# Substitutions in a nanobody against an SH3 domain-containing protein

The nanobody covers a surface of loops and tryptophan-bearing strands, with several acidic side chains, on an SH3 domain-containing protein from Actinomycetota. All structures, and every gain, loss or neutral effect, are computed estimates rather than measurements.

Target sequence: MDPRGAAGGNHVLTCRIIHDHVASYPDAPVFSAGEELTVESRETVWEGWVWCVNREGRGAWVPEGFVTRRGGVCTALRDYDSSELNVRAGDVVEVHEEAAGWLWCRDREGRWGWIPAFCTERREA

Starting nanobody: QVQLVESGGGLVQAGGSLRLSCAASGSTISNYIAGWYRQAPGKQRELVAAIANEYFIKYADSVKGRFTISRDNAKNTVYLQMNSLKPGDTAVYYCNLASMSISSTEQYWGQGTQVTVSS

Predicted starting complex, target first:
């Protein structure tokens, strides 16, 4: 089960990892659909992402399409898990979603998380 | 503690070249997205180029084809080769290291190096 509450699809693509990715922040924040978040302006190389902070003071980068913004306030349009997946070159993962240059993946141990697309053979496909 | 020191700036005629260097200490550059930003007087600071690895290299449209970002992990140093310089490239150039993590805004900035391109 995808921890974001969606049932898995009938057709699951896989891809090979070509560059290691290390997830530095275990227990990354999860935001619920309808949750009010504070958006903060920050310089970033990632087009299509915004920094959002929940009422507990925990923040994560969120794809712009997953929130609706009104000034410095935003609302999550869907459940969002900011977890990242540790992977090594040569690993194979399932790809379940793509957003703003990142892939939501599942490893062979059933762990879920985001990986930058440039770490995979799907970089700029 | 992470420190970034830029060098290689200066005065150059239009059409000339400069190579900027950014030496990092206190952390390994390969753990970050490395970047160069620039700021001209009265303007917002803008991204010039960024590199995460050989598969992720990004350039501002205004410099594409003229500038090349690279890194040397053994020297813990990021470079910006600037060719075919134009007066519009005049700015203070800043080195940046930024976390790749979705859960972090950690980043570090150098103090900047001036590049001046004369007509």
């Amino acid at each position: 089960m995808d921890p974001r509450g969606a049932a898995g699809g009938n057709h699951v693509l896989t891809c090979r990892i070509i560059h290691d990715h290390v997830a530095s922040y275990p227990d990354a924040p999860v935001f619920s659909a309808g949750e009010e978040l504070t958006v903060e302006s920050r310089e970033t190389v990632w087009e299509g992402w915004v920094w959002c902070v929940n009422r507990e003071g925990r923040g994560a980068w969120v794809p712009e399409g997953f929130v609706t913004r009104r000034g410095g306030v935003c609302t999550a349009l869907r459940d969002y898990d900011s977890s990242e997946l540790n992977v090594r070159a040569g690993d194979v993962v399932e790809v379940h979603e793509e957003a703003a240059g990142w892939l939501w993946c599942r490893d062979r141990e059933g762990r879920w998380g985001w990986i930058p697309a440039f770490c995979t053979e799907r970089r700029e496909a | 503690q992470v420190q970034l020191v830029e060098s290689g700036g200066g005065l150059v005629q239009a059409g000339g070249s400069l190579r900027l260097s950014c030496a990092a200490s206190g952390s390994t550059i390969s753990n970050y997205i490395a970047g160069w930003y620039r700021q001209a007087p009265g303007k917002q600071r803008e991204l010039v180029a960024a590199i995460a690895n050989e598969y992720f290299i990004k350039y501002a449209d205004s410099v594409k084809g003229r500038f090349t970002i690279s890194r040397d992990n053994a020297k813990n140093t990021v470079y910006l080769q600037m060719n075919s310089l134009k007066p519009g490239d005049t700015a203070v150039y800043y080195c940046n290291l930024a976390s790749m993590s979705i859960s972090s805004t950690e980043q570090y900035w150098g103090q900047g190096t001036q590049v001046t391109v004369s007509s």

Each mutant is made from and compared with the baseline, the best design so far. Substitutions are always in the binder.

## 1. S101N and I102W

In CDR3, Ser101 touches target Tyr25 and hydrogen-bonds to Glu84, while Ile102 sits among target Trp49, Trp61, Trp102 and Trp114. Of baseline and mutant, the better predicted binder is by far the baseline. The mutant cannot be placed reliably on the target. Tryptophan may overfill the pocket, although S101N could also contribute.

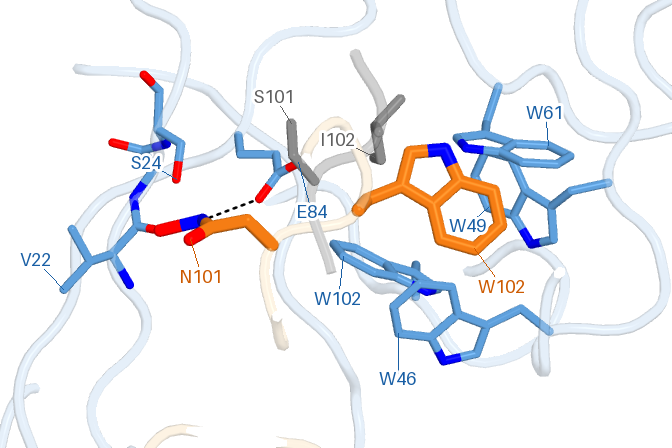
S101N and I102W near target Trp49, Trp61 and Glu84, with old side chains gray, new ones orange and target residues blue. Only one of the repeated predictions is pictured each time, with dashes for its possible hydrogen bonds; the text counts only contacts that most of the models share.

## 2. A98Q

CDR3 Ala98 makes no consistent target contact. Under A98Q, the interface is predicted to become stronger, and the mutant becomes the baseline. Gln98 hydrogen-bonds to target Thr44 and the Val45 backbone, and binder Gln107 gains a bond to the target Glu43 backbone. The longer amide side chain probably reaches polar groups that alanine cannot.

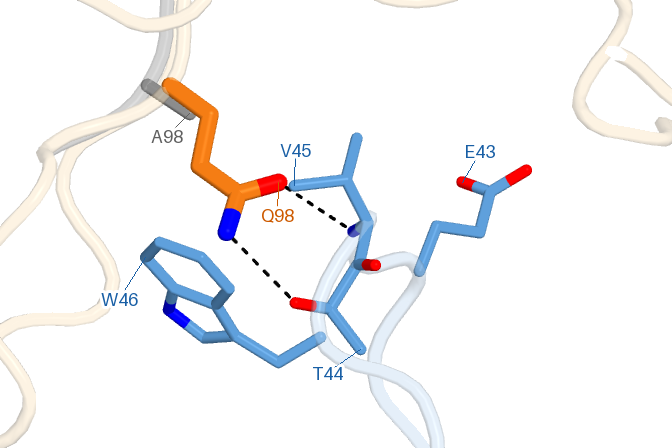
A98Q beside target Glu43, Thr44 and Val45.

## 3. A52V and I102Y

CDR2 Ala52 rests on target Phe118, and Ile102 occupies the tryptophan pocket. The mutant is expected to bind far less strongly than the baseline. No dependable binding arrangement emerges. An aromatic ring may again crowd the pocket, but the effect of A52V cannot be separated.

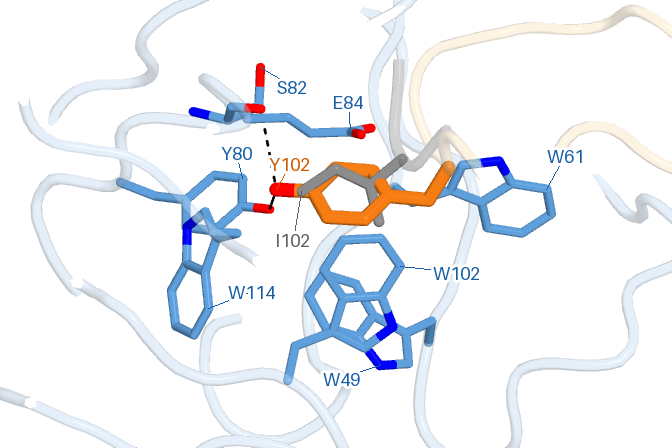
I102Y among target Trp49, Trp61, Trp102 and Trp114.

## 4. I33M and M100W

CDR1 Ile33 lies against target Val45 and Trp46, while CDR3 Met100 grazes target His21, Trp46 and Trp102. Predicted affinity turns out lower, and the pair is dropped. Met33 keeps the same partners, and Trp100 settles against target Trp46 and Phe118. These contacts do not explain the decline.

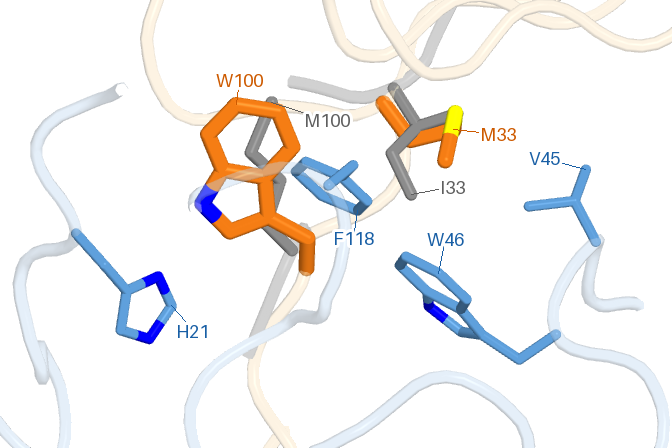
I33M and M100W near target Val45, Trp46 and Phe118.

## 5. M100G and I102Q

Met100 makes only glancing contacts, whereas Ile102 fills the pocket and hydrogen-bonds through its backbone to target Trp61 and Glu84. Between the two designs, the prediction strongly favors the baseline. Gln102 keeps those bonds and adds one to target Tyr80, but loses packing against Trp61. Burying a polar amide may be costly, and Gly100 may loosen the loop.

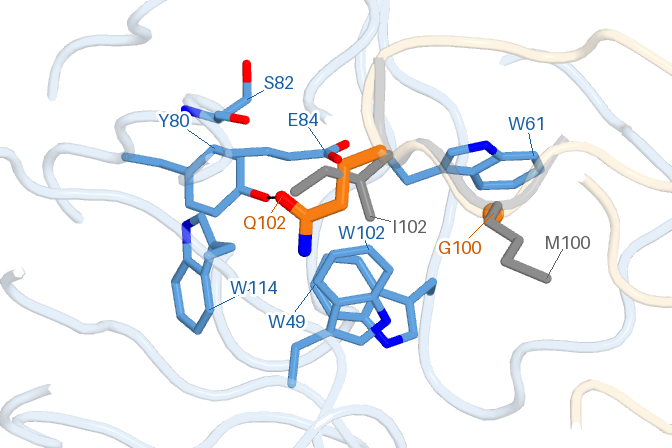
M100G and I102Q with target Trp61, Tyr80 and Glu84.

## 6. Y55W

CDR2 Tyr55 contacts target Ile18 and Arg123. Under Y55W, the modelled interface becomes neither stronger nor weaker, so tyrosine stays. Trp55 also reaches target Phe118, and binder Asn53 and Glu54 gain hydrogen bonds to the target Phe118 backbone and His19, respectively. The added contacts bring no evident benefit.

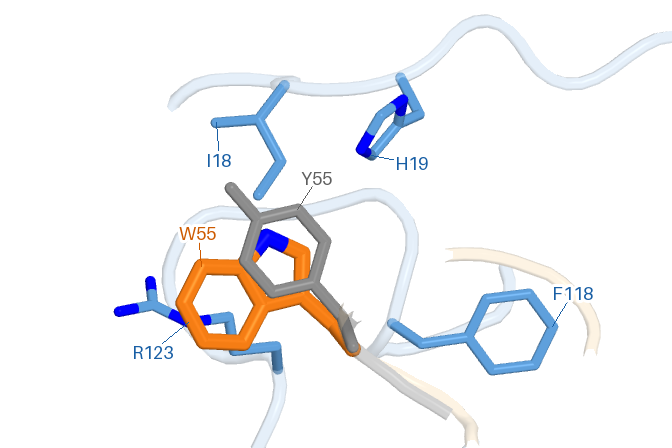
Y55W beside target Ile18, Phe118 and Arg123.

## 7. F56Y

CDR2 Phe56 lies against target Val45, Trp46 and Phe118. The mutant is expected to bind about as strongly as the baseline, which is retained. Tyr56 keeps only the Phe118 contact, suggesting that an aromatic ring there may be sufficient.

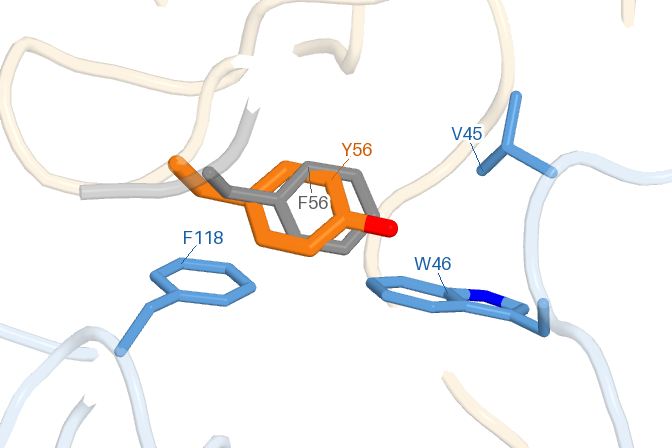
F56Y near target Val45, Trp46 and Phe118.

## 8. F56N and Q98T

Phe56 covers that hydrophobic patch, and Gln98 bonds to target Thr44 and the Val45 backbone. Computed affinity following these substitutions is lower, and neither is kept. Asn56 touches only target Phe118, Thr98 meets target Val45 without glutamine's hydrogen bonds, and binder Lys58 loses its bond to the Val45 backbone. The missing ring, the shorter reach or both may be responsible.

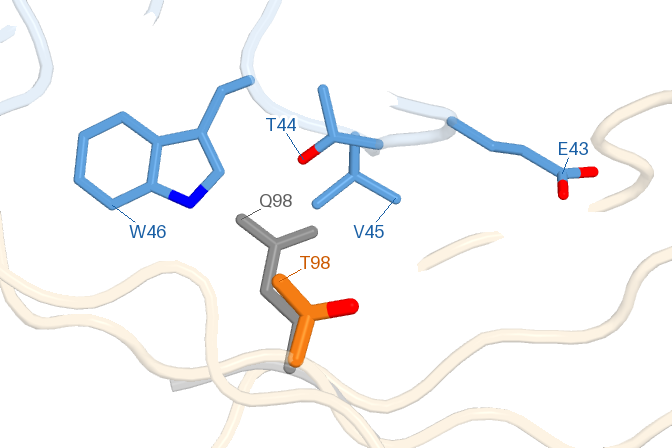
Q98T beside target Thr44 and Val45.

## 9. A50Y and T105M

CDR2 Ala50 touches target Val45, and CDR3 Thr105 rests on target Arg42, Trp51 and Trp61. Neither design is the clearly better predicted binder, so the baseline stands. Tyr50 still meets Val45, while Met105 loses Trp61. Binder Lys58 loses its links to target Val45 and Glu47, perhaps offset by a new bond from binder Asn53 to the target Phe118 backbone.

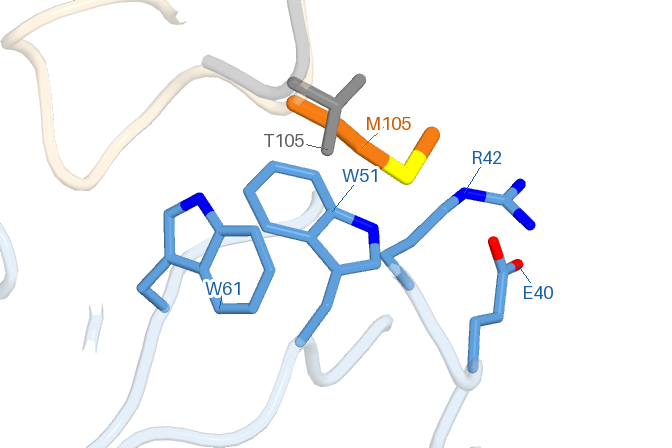
T105M near target Arg42, Trp51 and Trp61.

## 10. Y55R and E106D

Tyr55 contacts target Ile18 and Arg123, and CDR3 Glu106 brushes target Tyr25. With these substitutions, the interface is predicted to strengthen, and both enter the baseline. Arg55 lies along target Ile18 and Phe118 and hydrogen-bonds to the Thr120 backbone, while Asp106 remains peripheral. Arginine's long stem and polar tip plausibly suit this site, but its contribution is not isolated. Binder Asn53 and Glu54 gain the bonds also seen with the neutral Y55W, so these alone seem insufficient.

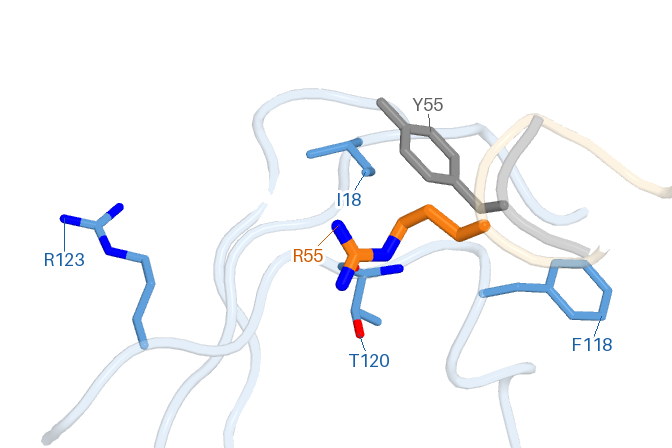
Y55R beside target Ile18, Phe118 and Thr120.

## 11. I33V and S99L

Ile33 contacts target Val45 and Trp46, and CDR3 Ser99 only skims Trp46. The mutant is expected to bind more strongly than the baseline and replaces it. Val33 keeps the same partners, and Leu99 reaches target Tyr25. Binder Ser101 gains a hydrogen bond to target Trp46, and Ser103 gains bonds to target Ser82 and Glu84, although Ser104 loses its bond to Tyr25. Together, the substitutions may seat CDR3 better.

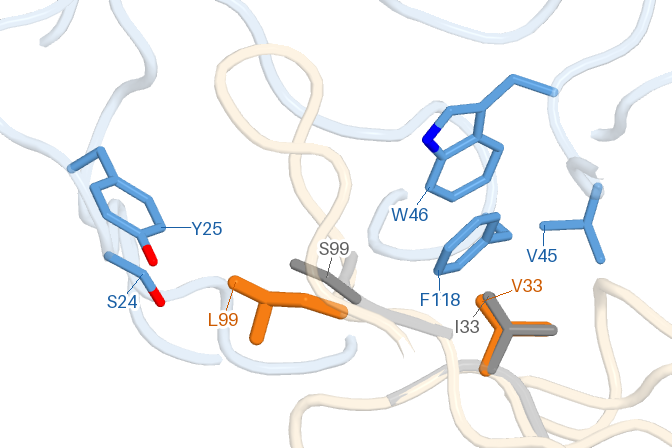
I33V and S99L with target Tyr25, Val45 and Trp46.

## 12. N53G and L99A

CDR2 Asn53 touches target His19 and Phe118 and bonds to the latter's backbone, while Leu99 leans on target Tyr25. Predicted affinity turns out far lower, leaving the baseline in place. Ala99 still touches Tyr25, but Gly53 has no lasting contact, and binder Glu54, Ser101 and Ser103 lose hydrogen bonds. Trimming these side chains may unsettle both loops.

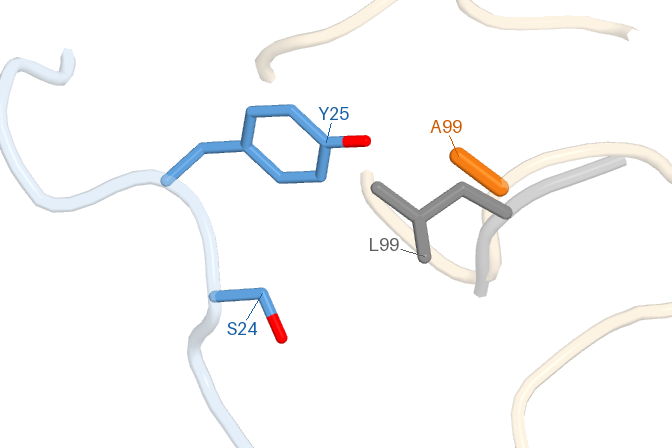
L99A beside target Ser24 and Tyr25.

## 13. N31G and T105P

CDR1 Asn31 touches target Val22, and Thr105 contacts target Arg42, Trp51 and Trp61. The prediction favors neither mutant nor baseline, and the pair is not adopted. Gly31 loses Val22, while Pro105 keeps Arg42 and Trp51 but not Trp61. The lost contacts appear dispensable.

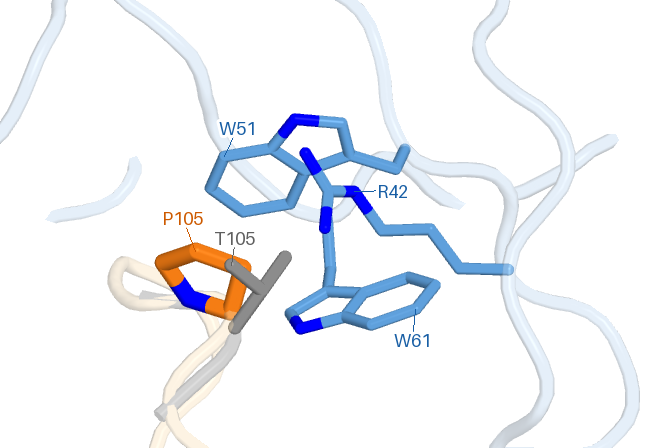
T105P near target Arg42, Trp51 and Trp61.

## 14. V33Y and E54D

Val33 sits against target Val45 and Trp46, and CDR2 Glu54 hydrogen-bonds to target His19. Under this pair, the modelled interface weakens, so the baseline holds. Tyr33 adds a bond to Trp46 and contact with target Phe118, but Asp54 scarcely reaches His19, and binder Ile102 loses packing against target Trp61. The bulky ring may displace neighbouring loops, though the shorter acid could share responsibility.

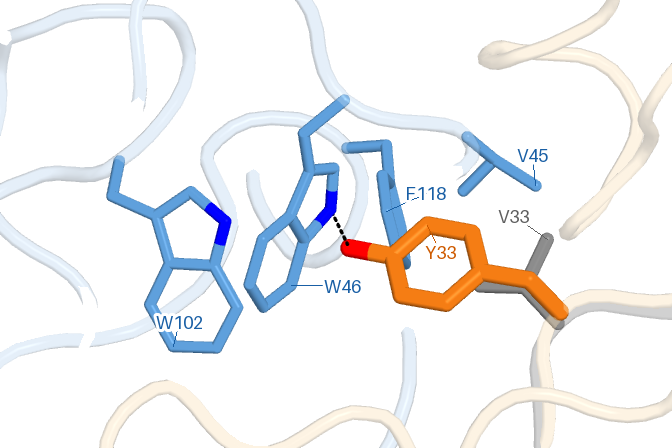
V33Y among target Val45, Trp46 and Phe118.

## 15. M100P and T105P

Met100 now rests on target Phe118, and Thr105 on target Arg42, Trp51 and Trp61. The mutant is predicted to bind about as strongly as the baseline and is not carried forward. Pro100 makes only faint contacts, and Pro105 again loses Trp61. The bound loop apparently accommodates proline at both positions.

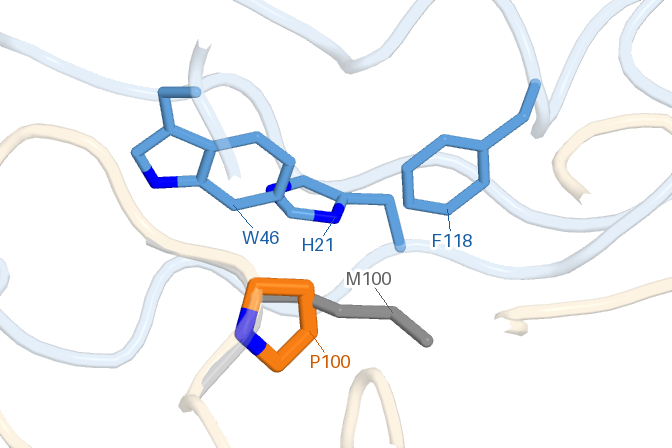
M100P near target His21, Trp46 and Phe118.

## 16. E54D and F56I

Glu54 bonds to target His19, and Phe56 contacts target Trp46 and Phe118. Computed affinity comes out far lower, and the pair is discarded. Asp54 keeps the His19 bond, but Ile56 loses steady contact, and binder Asn53, Ser101 and Ser103 lose hydrogen bonds. Removing the ring is a plausible cause, consistent with the F56N mutant, although both mutants carrying E54D also fare worse.

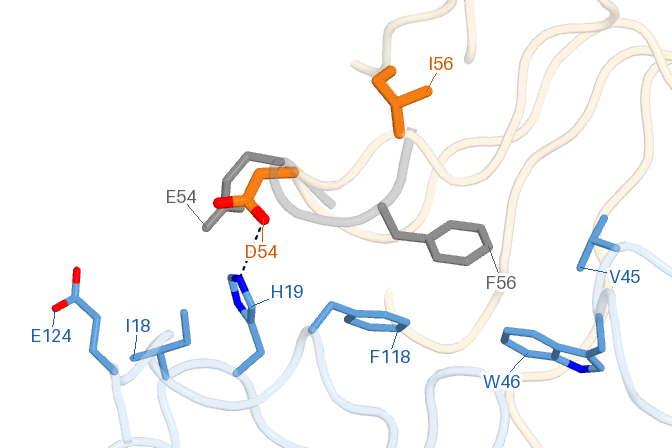
E54D and F56I with target His19, Trp46 and Phe118.

## The resulting design and what the target favors

The best design carries I33V, Y55R, A98Q, S99L and E106D, and is predicted to bind far better than the start.

Final nanobody: QVQLVESGGGLVQAGGSLRLSCAASGSTISNYVAGWYRQAPGKQRELVAAIANERFIKYADSVKGRFTISRDNAKNTVYLQMNSLKPGDTAVYYCNLQLMSISSTDQYWGQGTQVTVSS

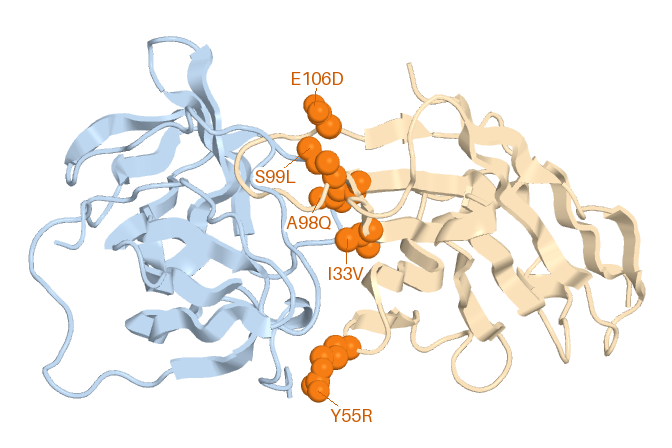
The final complex, with the target pale blue, the binder pale orange and the substituted side chains as orange spheres.

In CDR3, the predictions favor the aliphatic Ile102 in the target's tryptophan pocket, flanked by serines that hydrogen-bond to its rim. They also favor Gln98, the only gain traced to a single substitution, whose amide reaches target Thr44 and Val45. In CDR2, they favor an aromatic residue at position 56 and a hydrogen-bonding Asn53 against target Phe118, with Glu54 beside target His19. Compact Val33 with hydrophobic Leu99, and Arg55 with Asp106, are supported as pairs.

Binder positions 31, 50 and 105 appear tolerant of the changes tried. On evidence from paired substitutions, the predictions disfavor aromatic or polar residues at 102, methionine or tyrosine at 33, loss of the ring at 56, and shorter side chains at 53, 54, 98 or 99. Added contacts alone do not reliably raise predicted affinity.